# Minibinder mutants against a flavin reductase like protein

The target is a flavin reductase like domain-containing protein from the Terrabacteria group.

Target sequence: MMPSTINLKEAWSQVPTGVGVLCTTEAEGRIHGITVNSYISISVDHPMIGVSISINSNSHDLIKKNREFGFSILSKDQKNVANYFSSDKEFSLPKNIQFDDLGGNAYGIQNATVQFACSLRDDFFLTDHTLFVATIKNVRFNRIQPLIWHRSGFSELTTRR

Starting binder: NLREEIKSKMDLVRSYLESEDYANAVETFLELASIYDELKASGSSDESELELTKELRKFLNKAAAYMALNGVKYPDFDFDDYDFDDFDFQQ

Folding the sequences together gives this model.
């Protein structure tokens, strides 16, 4: 039997994930972001990340156009950043969201646990999403505990560094 | 009707936040939060009302996050700790 959308959402919700923000640059340098948890390390030795993005996202066409983007894995204290970028723009960019310039027109969210500068390598159209595969050109990280998403809510790791 | 009231107040919050009228933004936000609490407490199984409740929850979460990220302060309310159940983002 085919899984229902409700059952599949519930099943995926049992799997804890990090929370990422993909940042793209619009005309005149304005930074746009979208919160996702649909990312994967593809290879370390040929450094590649995969990110699945809905074709209806404002970011989708910007990724294809710019071929460069930043990807930030948020820290435990950044749930408000995740909320702000969780849907299409409602409000202007808030004062307390700051970015780091990662080079190559890629921007990371300041104080995120990990920031990747990404250069688009391949894109795979998959009906309602595109899987973007990107080379990681630069990486920055710290030891702040990452923000966790589990069972449709923010959660915490109990592990140490 | 209730849907029109909610949509009108959402537009007011957007306008107040864009103009940096945080006092009125917070007051209107709190009115919407009260409406949300009433909708949750009603326990309705009506699909239209459930969808409205979800839309309102998403808006309140984003508005609270935005106000916290702008350093907005309000007596006896902490936007940094404001959180609704069932937060959604694009997957």
């Amino acid at each position: 039997m085919m899984p229902s959308t409700i059952n599949l959402k519930e099943a995926w919700s049992q799997v804890p994930t990090g929370v990422g923000v993909l940042c793209t640059t619009e005309a005149e340098g304005r930074i746009h972001g979208i919160t996702v948890n649909s990312y994967i390390s593809i290879s370390v030795d040929h450094p590649m990340i995969g990110v699945s993005i809905s074709i209806n996202s404002n970011s989708h066409d910007l990724i294809k156009k710019n071929r460069e983007f930043g990807f930030s894995i948020l820290s435990k204290d950044q749930k408000n950043v995740a909320n702000y970028f969780s849907s299409d723009k409602e409000f202007s960019l808030p004062k307390n969201i700051q970015f780091d310039d990662l080079g190559g027109n890629a921007y990371g969210i300041q104080n995120a646990t990990v920031q990747f500068a990404c250069s688009l390598r391949d894109d795979f159209f998959l009906t309602d999403h595109t899987l973007f595969v990107a080379t990681i050109k630069n990486v920055r990280f710290n030891r702040i505990q990452p923000l966790i998403w589990h069972r449709s809510g923010f959660s915490e790791l109990t592990t140490r560094r | 009707n209730l849907r029109e009231e909610i949509k009108s107040k959402m537009d007011l919050v957007r306008s107040y936040l864009e103009s940096e009228d945080y006092a009125n933004a917070v007051e209107t936000f709190l009115e919407l939060a009260s409406i949300y609490d009433e909708l949750k407490a009603s326990g309705s199984s009506d699909e239209s009302e459930l969808e409205l409740t979800k839309e309102l929850r998403k808006f309140l979460n984003k508005a609270a996050a935005y106000m916290a990220l702008n350093g907005v302060k309000y007596p006896d309310f902490d936007f940094d700790d404001y959180d609704f159940d069932d937060f959604d983002f694009q997957q």

All structures and binding effects described here are predicted by computation, not measured at the bench.

## Mutant 1: Leu17Ser, Leu69Lys, Gln91Glu

In the starting binder, Leu17 rests on target Phe91, Gln91 hydrogen-bonds through its backbone to target His129, and Leu69 in helix 3 sits among target Asn80, Val81, Tyr84, Pro94 and Ile97.

The changes are predicted to diminish binding sharply. No reliable complex emerges, perhaps because lysine brings a charge into a largely nonpolar pocket.

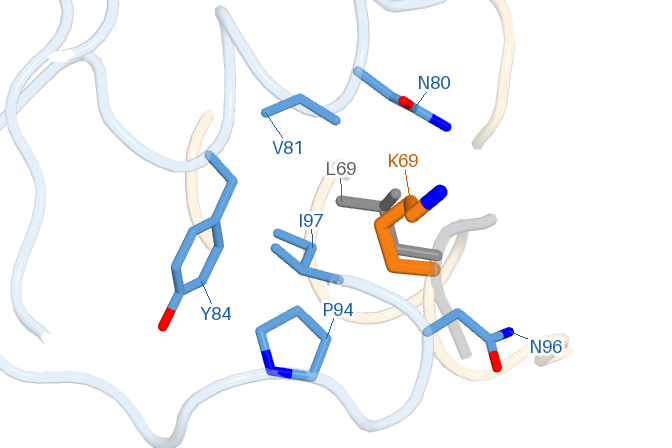
Leu69Lys among target Val81, Tyr84, Pro94 and Ile97, with the old side chain gray, the new one orange and target residues blue. In every panel, a dashed line is a polar contact in that particular model; the text counts only contacts that most of the models share.

## Mutant 2: Tyr22Phe, Phe59Leu, Tyr66Val

The starting binder remains the current lead. Its Tyr22 has no lasting target contact, Phe59 meets target Phe91, and Tyr66 lies against target Tyr84, Phe91, Ser92 and Pro94.

This set is computed to be unfavorable. Leu59 keeps its partner, but Val66 loses target Ser92. The smaller side chains may cover this aromatic patch less fully.

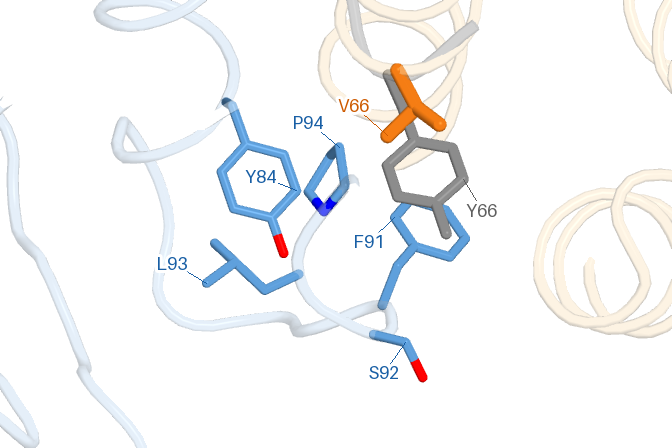
Tyr66Val beside target Tyr84, Phe91, Ser92 and Pro94.

## Mutant 3: Ala68His, Asp80Lys

Binder Ala68 grazes target Asn80 and Asn96, while the binder's loop residue Asp80 hydrogen-bonds to target Asn80.

Predicted binding is essentially unchanged, and the current lead stays. Lys80 gives up the hydrogen bond and His68 forms one to the same partner, so the effects may cancel.

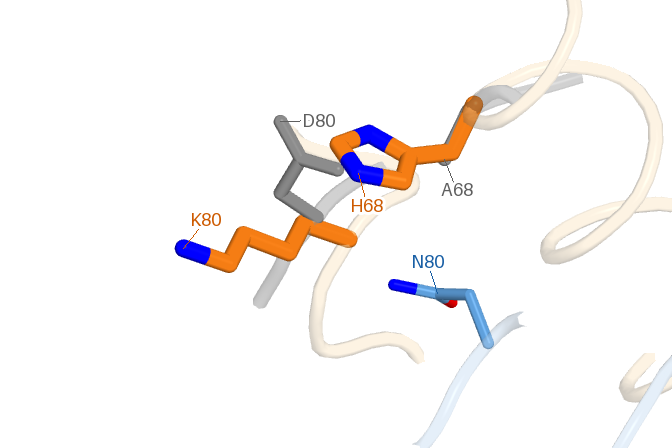
Asp80Lys and Ala68His near target Asn80.

## Mutant 4: Leu69Phe, Gly71Ala, Gln90Ser

Binder Leu69 fills its pocket, Gly71 skims target Asn96, and Gln90 lies loosely near target Val36 and Ser54.

A large reduction in affinity is expected. The binder cannot be placed reliably, possibly because phenylalanine is too bulky for the pocket.

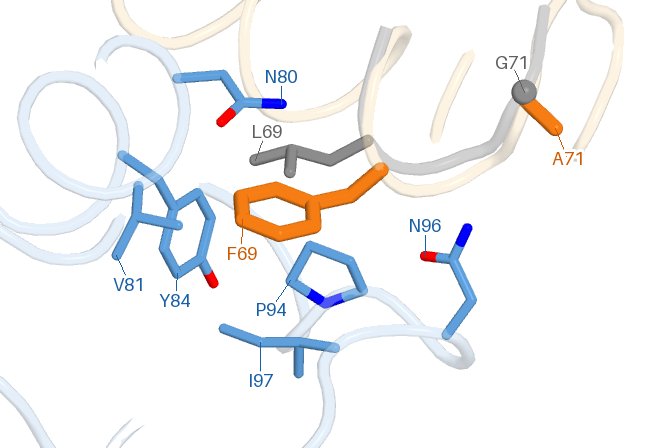
Leu69Phe and Gly71Ala with target Val81, Tyr84, Pro94 and Asn96.

## Mutant 5: Ala68Arg, Leu69Ile, Phe89Tyr

Binder Ala68 borders the pocket holding Leu69. In the binder's tail, Phe89 contacts target Thr35, Val36, Asn37, Ser86 and Trp149.

The mutant is predicted to diminish binding. The binder shifts, and although Arg68 hydrogen-bonds to target Asn80, Ile69 loses target Val81 and Tyr84, and Tyr89 keeps only target Val36 and Asn37. Either site may be sensitive to small differences in shape.

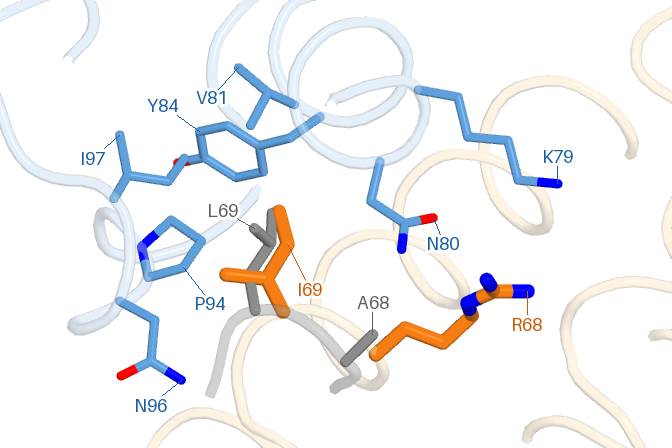
Leu69Ile and Ala68Arg with target Asn80, Val81, Tyr84 and Ile97.

## Mutant 6: Glu20Arg, Phe59Leu, Leu69His, Asp88Glu

Binder Glu20 forms a salt bridge with target Lys95, Phe59 touches target Phe91, Leu69 occupies the pocket, and Asp88 brushes target Ser86.

Together the changes are computed to be highly unfavorable. No dependable pose results. A polar ring in the pocket and arginine facing target Lys95 are both plausible causes.

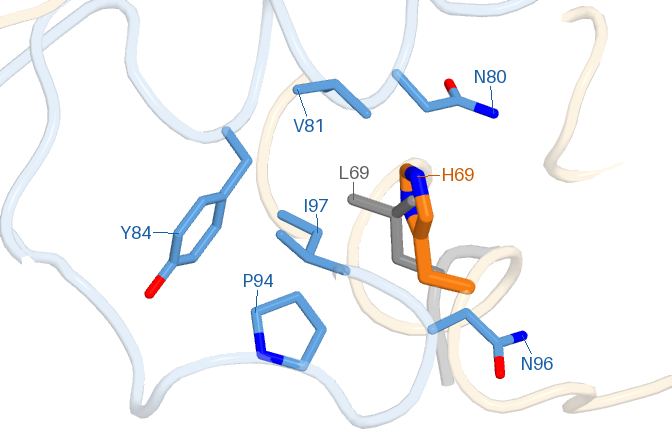
Leu69His, laid onto the earlier design's pose, among target Val81, Tyr84, Pro94 and Ile97.

## Mutant 7: Leu17Ala, Gln90Asn, Gln91Glu

Leu17 in binder helix 1 contacts target Phe91. At the binder's tip, Gln90 makes only glancing contacts and the Gln91 backbone bonds to target His129.

These changes are expected to enhance affinity, and the mutant becomes the current lead. Ala17 still touches target Phe91. Asn90 hydrogen-bonds to target Ser38, His129 and the Ser52 and Ser54 backbones, while Glu91 pairs with target Lys9. Either the anchored tail or the smaller residue at 17 could be responsible.

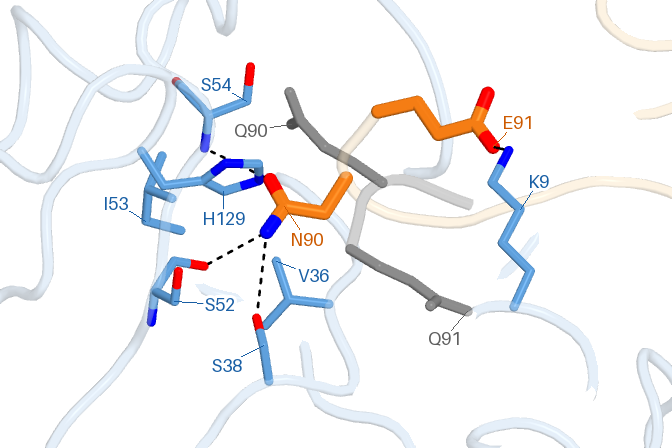
Gln90Asn and Gln91Glu with target Lys9, Ser38, Ser52, Ser54 and His129.

## Mutant 8: Ala65Gln, Asp83Glu

Ala65 in binder helix 3 sits against target Asn80, Asn83 and Tyr84, and binder Asp83 forms a salt bridge with target Lys79.

The pair is predicted to diminish binding greatly. Gln65 loses target Tyr84 and Glu83 loses the salt bridge. Glutamine may be too large for the helix to seat closely.

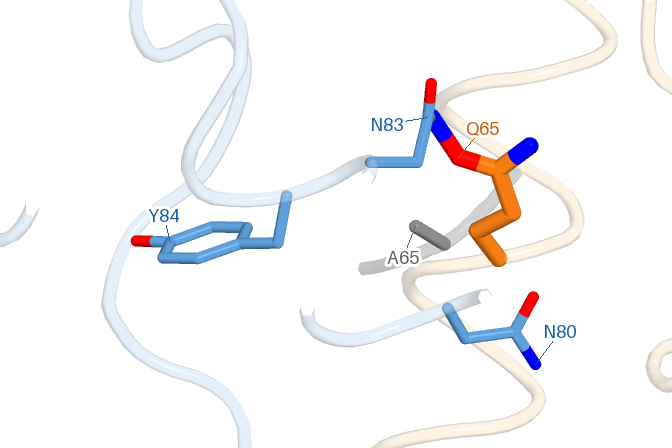
Ala65Gln against target Asn80, Asn83 and Tyr84.

## Mutant 9: Asn90Gln, Glu91Gln

Binder Asn90, with its hydrogen bonds, and Glu91, paired with target Lys9, revert to their starting identities.

The computed effect is neutral, so the current lead stands. Both glutamines bond to target His129, and the serine bonds and salt bridge disappear. This mutant differs from the start only by Leu17Ala, which suggests that change supplies much of the earlier gain.

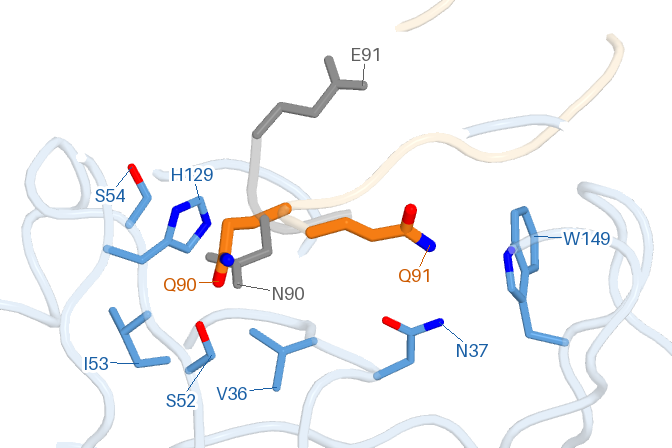
Asn90Gln and Glu91Gln near target Ile53, Ser54 and His129.

## Mutant 10: Asp80Ala, Phe87Leu

Binder Asp80 hydrogen-bonds to target Asn80, and Phe87 in the tail covers target Asn83, Ser86, Trp149 and Phe154.

The changes are computed to be favorable, and both are carried forward. Ala80 loses its hydrogen bond, while Leu87 retains all but target Asn83. Leucine may fit the aromatic surface better, and a new salt bridge from binder Glu55 to target Lys89 may also help.

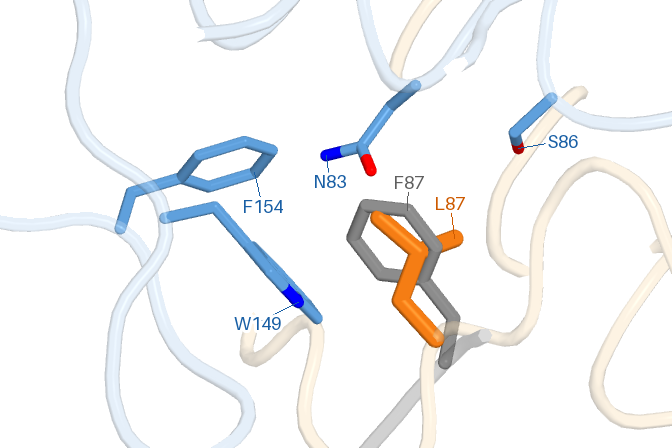
Phe87Leu beside target Asn83, Ser86, Trp149 and Phe154.

## Mutant 11: Arg14Lys, Glu20Lys, Asn70Met, Leu87Asn

Binder Arg14 and Asn70 bond to the backbones of target Glu90 and Lys95, respectively. Glu20 pairs with target Lys95, and Leu87 rests on target Trp149 and Phe154.

Reduced affinity is expected. All of those interactions vanish, and Asn87 bonds to target Asn83 instead. Lost nonpolar contact and a reversed charge probably contribute.

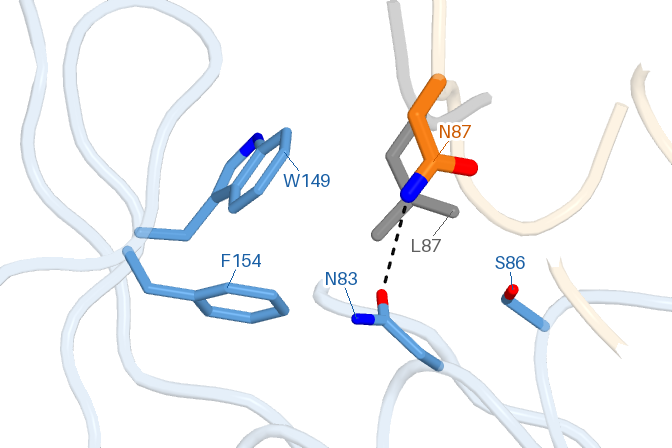
Leu87Asn with target Asn83, Ser86, Trp149 and Phe154.

## Mutant 12: Lys58Arg, Tyr66Phe, Asp81Asn

In the current lead, Tyr66 hydrogen-bonds to target Ser92, while Lys58 and Asp81 just reach target Ser87 and Lys79, respectively.

This combination is predicted to diminish binding. Arg58 has no stable partner, and Asn81 bonds to target Lys79. Phe66 keeps its ring contacts but loses the hydrogen bond, so the missing hydroxyl may matter.

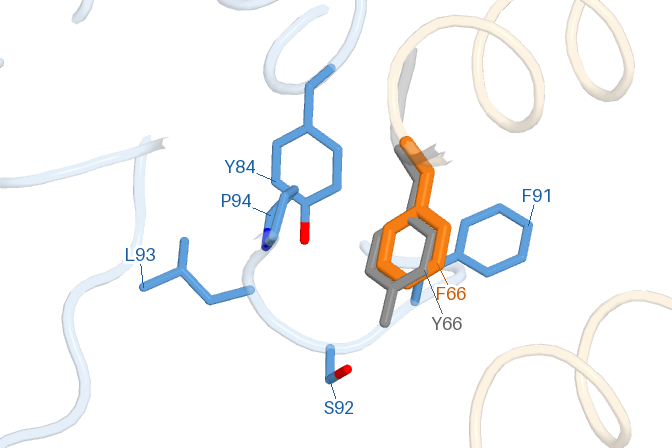
Tyr66Phe among target Tyr84, Phe91, Ser92 and Pro94.

## Mutant 13: Tyr66Phe, Asp81Asn

Binder Tyr66, bonded to target Ser92, and Asp81, near target Lys79, now change with Lys58 left intact.

The result is again computed to be unfavorable, so the loss does not require Lys58Arg. Both new residues make the same contacts as before. The cause could be the absent hydroxyl or the loss of negative charge near target Lys79.

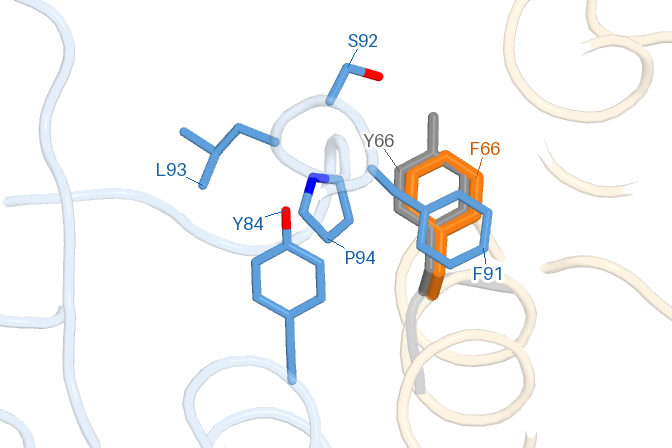
Tyr66Phe next to target Tyr84, Phe91, Ser92 and Pro94.

## Mutant 14: Glu18Phe, Asn61Asp, Leu87His

Binder Glu18 touches target Phe91 and bonds to the target's Ser92 backbone. Asn61 grazes target Asn83, and Leu87 contacts target Ser86, Trp149 and Phe154.

The changes are expected to reduce affinity severely. Phe18 disengages, Asp61 stays marginal, and His87 only skims its site. Losing two footholds together probably explains the drop.

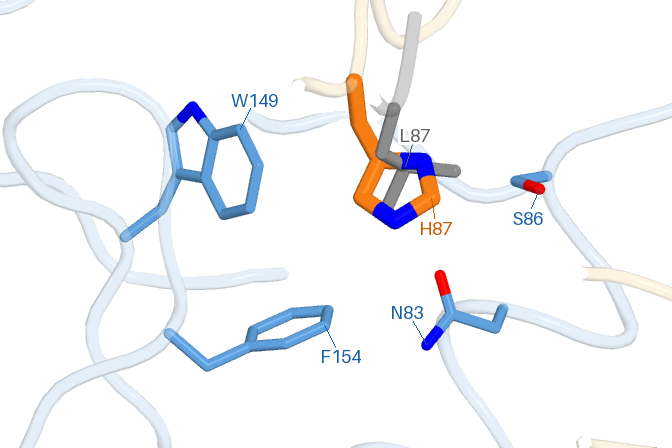
Leu87His near target Asn83, Ser86, Trp149 and Phe154.

## Mutant 15: Glu55Phe, Asn61Arg, Gly71Asp, Leu87Met

Binder Glu55 pairs with target Lys89, and Leu87 lies on target Trp149 and Phe154. Asn61 and Gly71 scarcely reach target Asn83 and Asn96, respectively.

This mutant is predicted to boost binding and becomes the current lead. Phe55 lies along target Lys89, Arg61 and Met87 both gain target Asn83, and Asp71 adds a salt bridge to target Lys95 and a hydrogen bond to target Asn96. Flexible methionine also preserves the aromatic contacts. The broader interface likely helps, though no change is isolated.

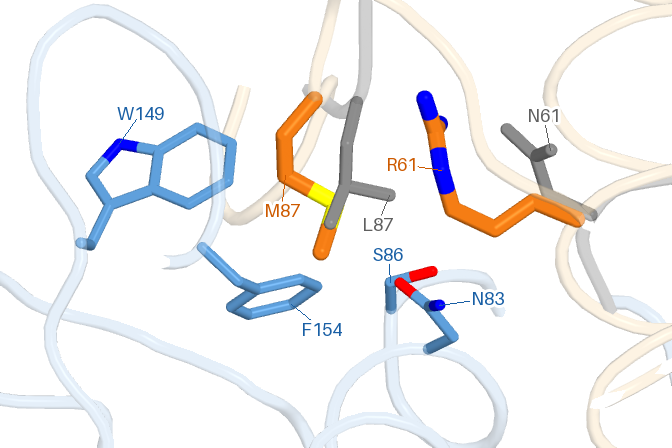
Leu87Met and Asn61Arg with target Asn83, Ser86, Trp149 and Phe154.

## Mutant 16: Lys62Asn, Leu69Gln, Glu91Tyr

Lys62 in binder helix 3 hydrogen-bonds to the backbones of target Tyr84, Ser87 and Lys89. Leu69 fills the pocket, and Glu91 pairs with target Lys9.

The computed outcome is strongly unfavorable. Of those backbone bonds, Asn62 keeps only the one to target Tyr84. Gln69 loses target Val81 and Tyr84, and Tyr91 forfeits the salt bridge. Asparagine may be too short, and glutamine a poor match for the pocket.

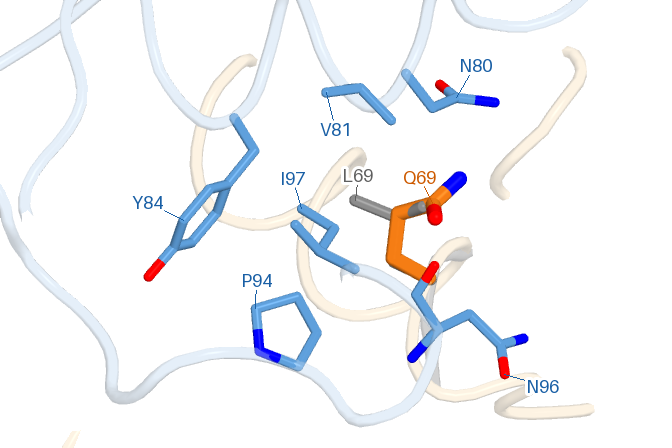
Leu69Gln among target Val81, Tyr84, Pro94 and Ile97.

## Mutant 17: Ala17Asp, Glu18Ser, Lys62Ala, Glu91Gln

Binder Ala17 lightly touches target Phe91, Glu18 bonds to target Ser92, Lys62 grips the target backbone, and Glu91 pairs with target Lys9.

These changes are expected to reduce affinity. Asp17 presses a charge against target Phe91, while Ser18, Ala62 and Gln91 lose their polar interactions. Any of these could contribute.

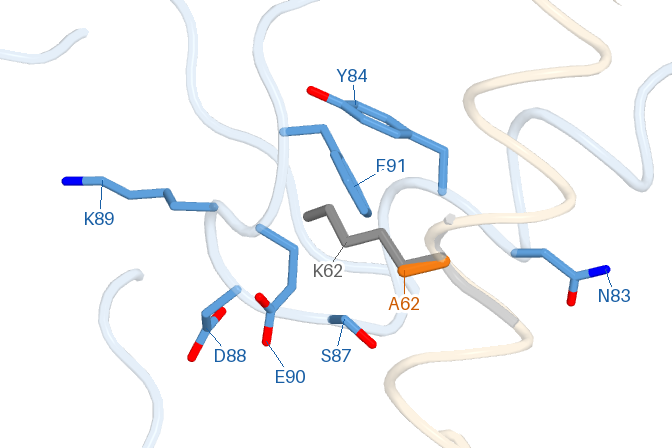
Lys62Ala beside target Tyr84, Ser87, Lys89 and Phe91.

## The resulting design

Mutant 15 is the best overall and is predicted to bind far better than the start, with a confidently modelled interface. It carries Leu17Ala, Glu55Phe, Asn61Arg, Gly71Asp, Asp80Ala, Phe87Met, Gln90Asn and Gln91Glu.

Final sequence: NLREEIKSKMDLVRSYAESEDYANAVETFLELASIYDELKASGSSDESELELTKFLRKFLRKAAAYMALNDVKYPDFDFADYDFDDMDFNE

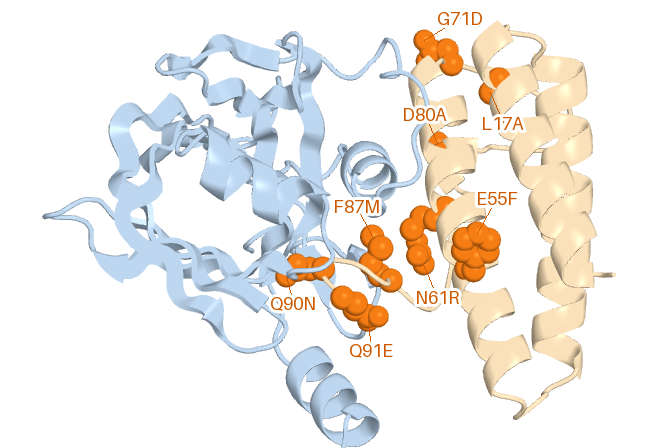
The final complex, with the target pale blue, the binder pale orange and side chains that differ from the start as orange spheres.

## What this target wants from a binder

Because changes come in groups, single-position preferences are inferences. The predictions favor a closely seated helix 3, with Leu69 in the pocket formed by target Val81, Tyr84, Pro94 and Ile97. Every mutant replacing it fares worse, whether the substitute is charged, polar, aromatic or differently branched. They also favor a small Ala65, a long Lys62 donating hydrogen bonds to the target backbone, and Tyr66 against target Tyr84 and Phe91.

In binder helix 1, they favor a small residue at 17 and Glu18 facing target Ser92. Acidic side chains near target Lys79 and Lys95 appear useful. The binder's tail does best with leucine or methionine at 87, against target Trp149 and Phe154, and with Phe89 retained, while positions 90 and 91 tolerate glutamine. The changes to avoid in the binder are replacing Leu69, enlarging Ala65, trimming Lys62 or Tyr66, and making position 87 polar.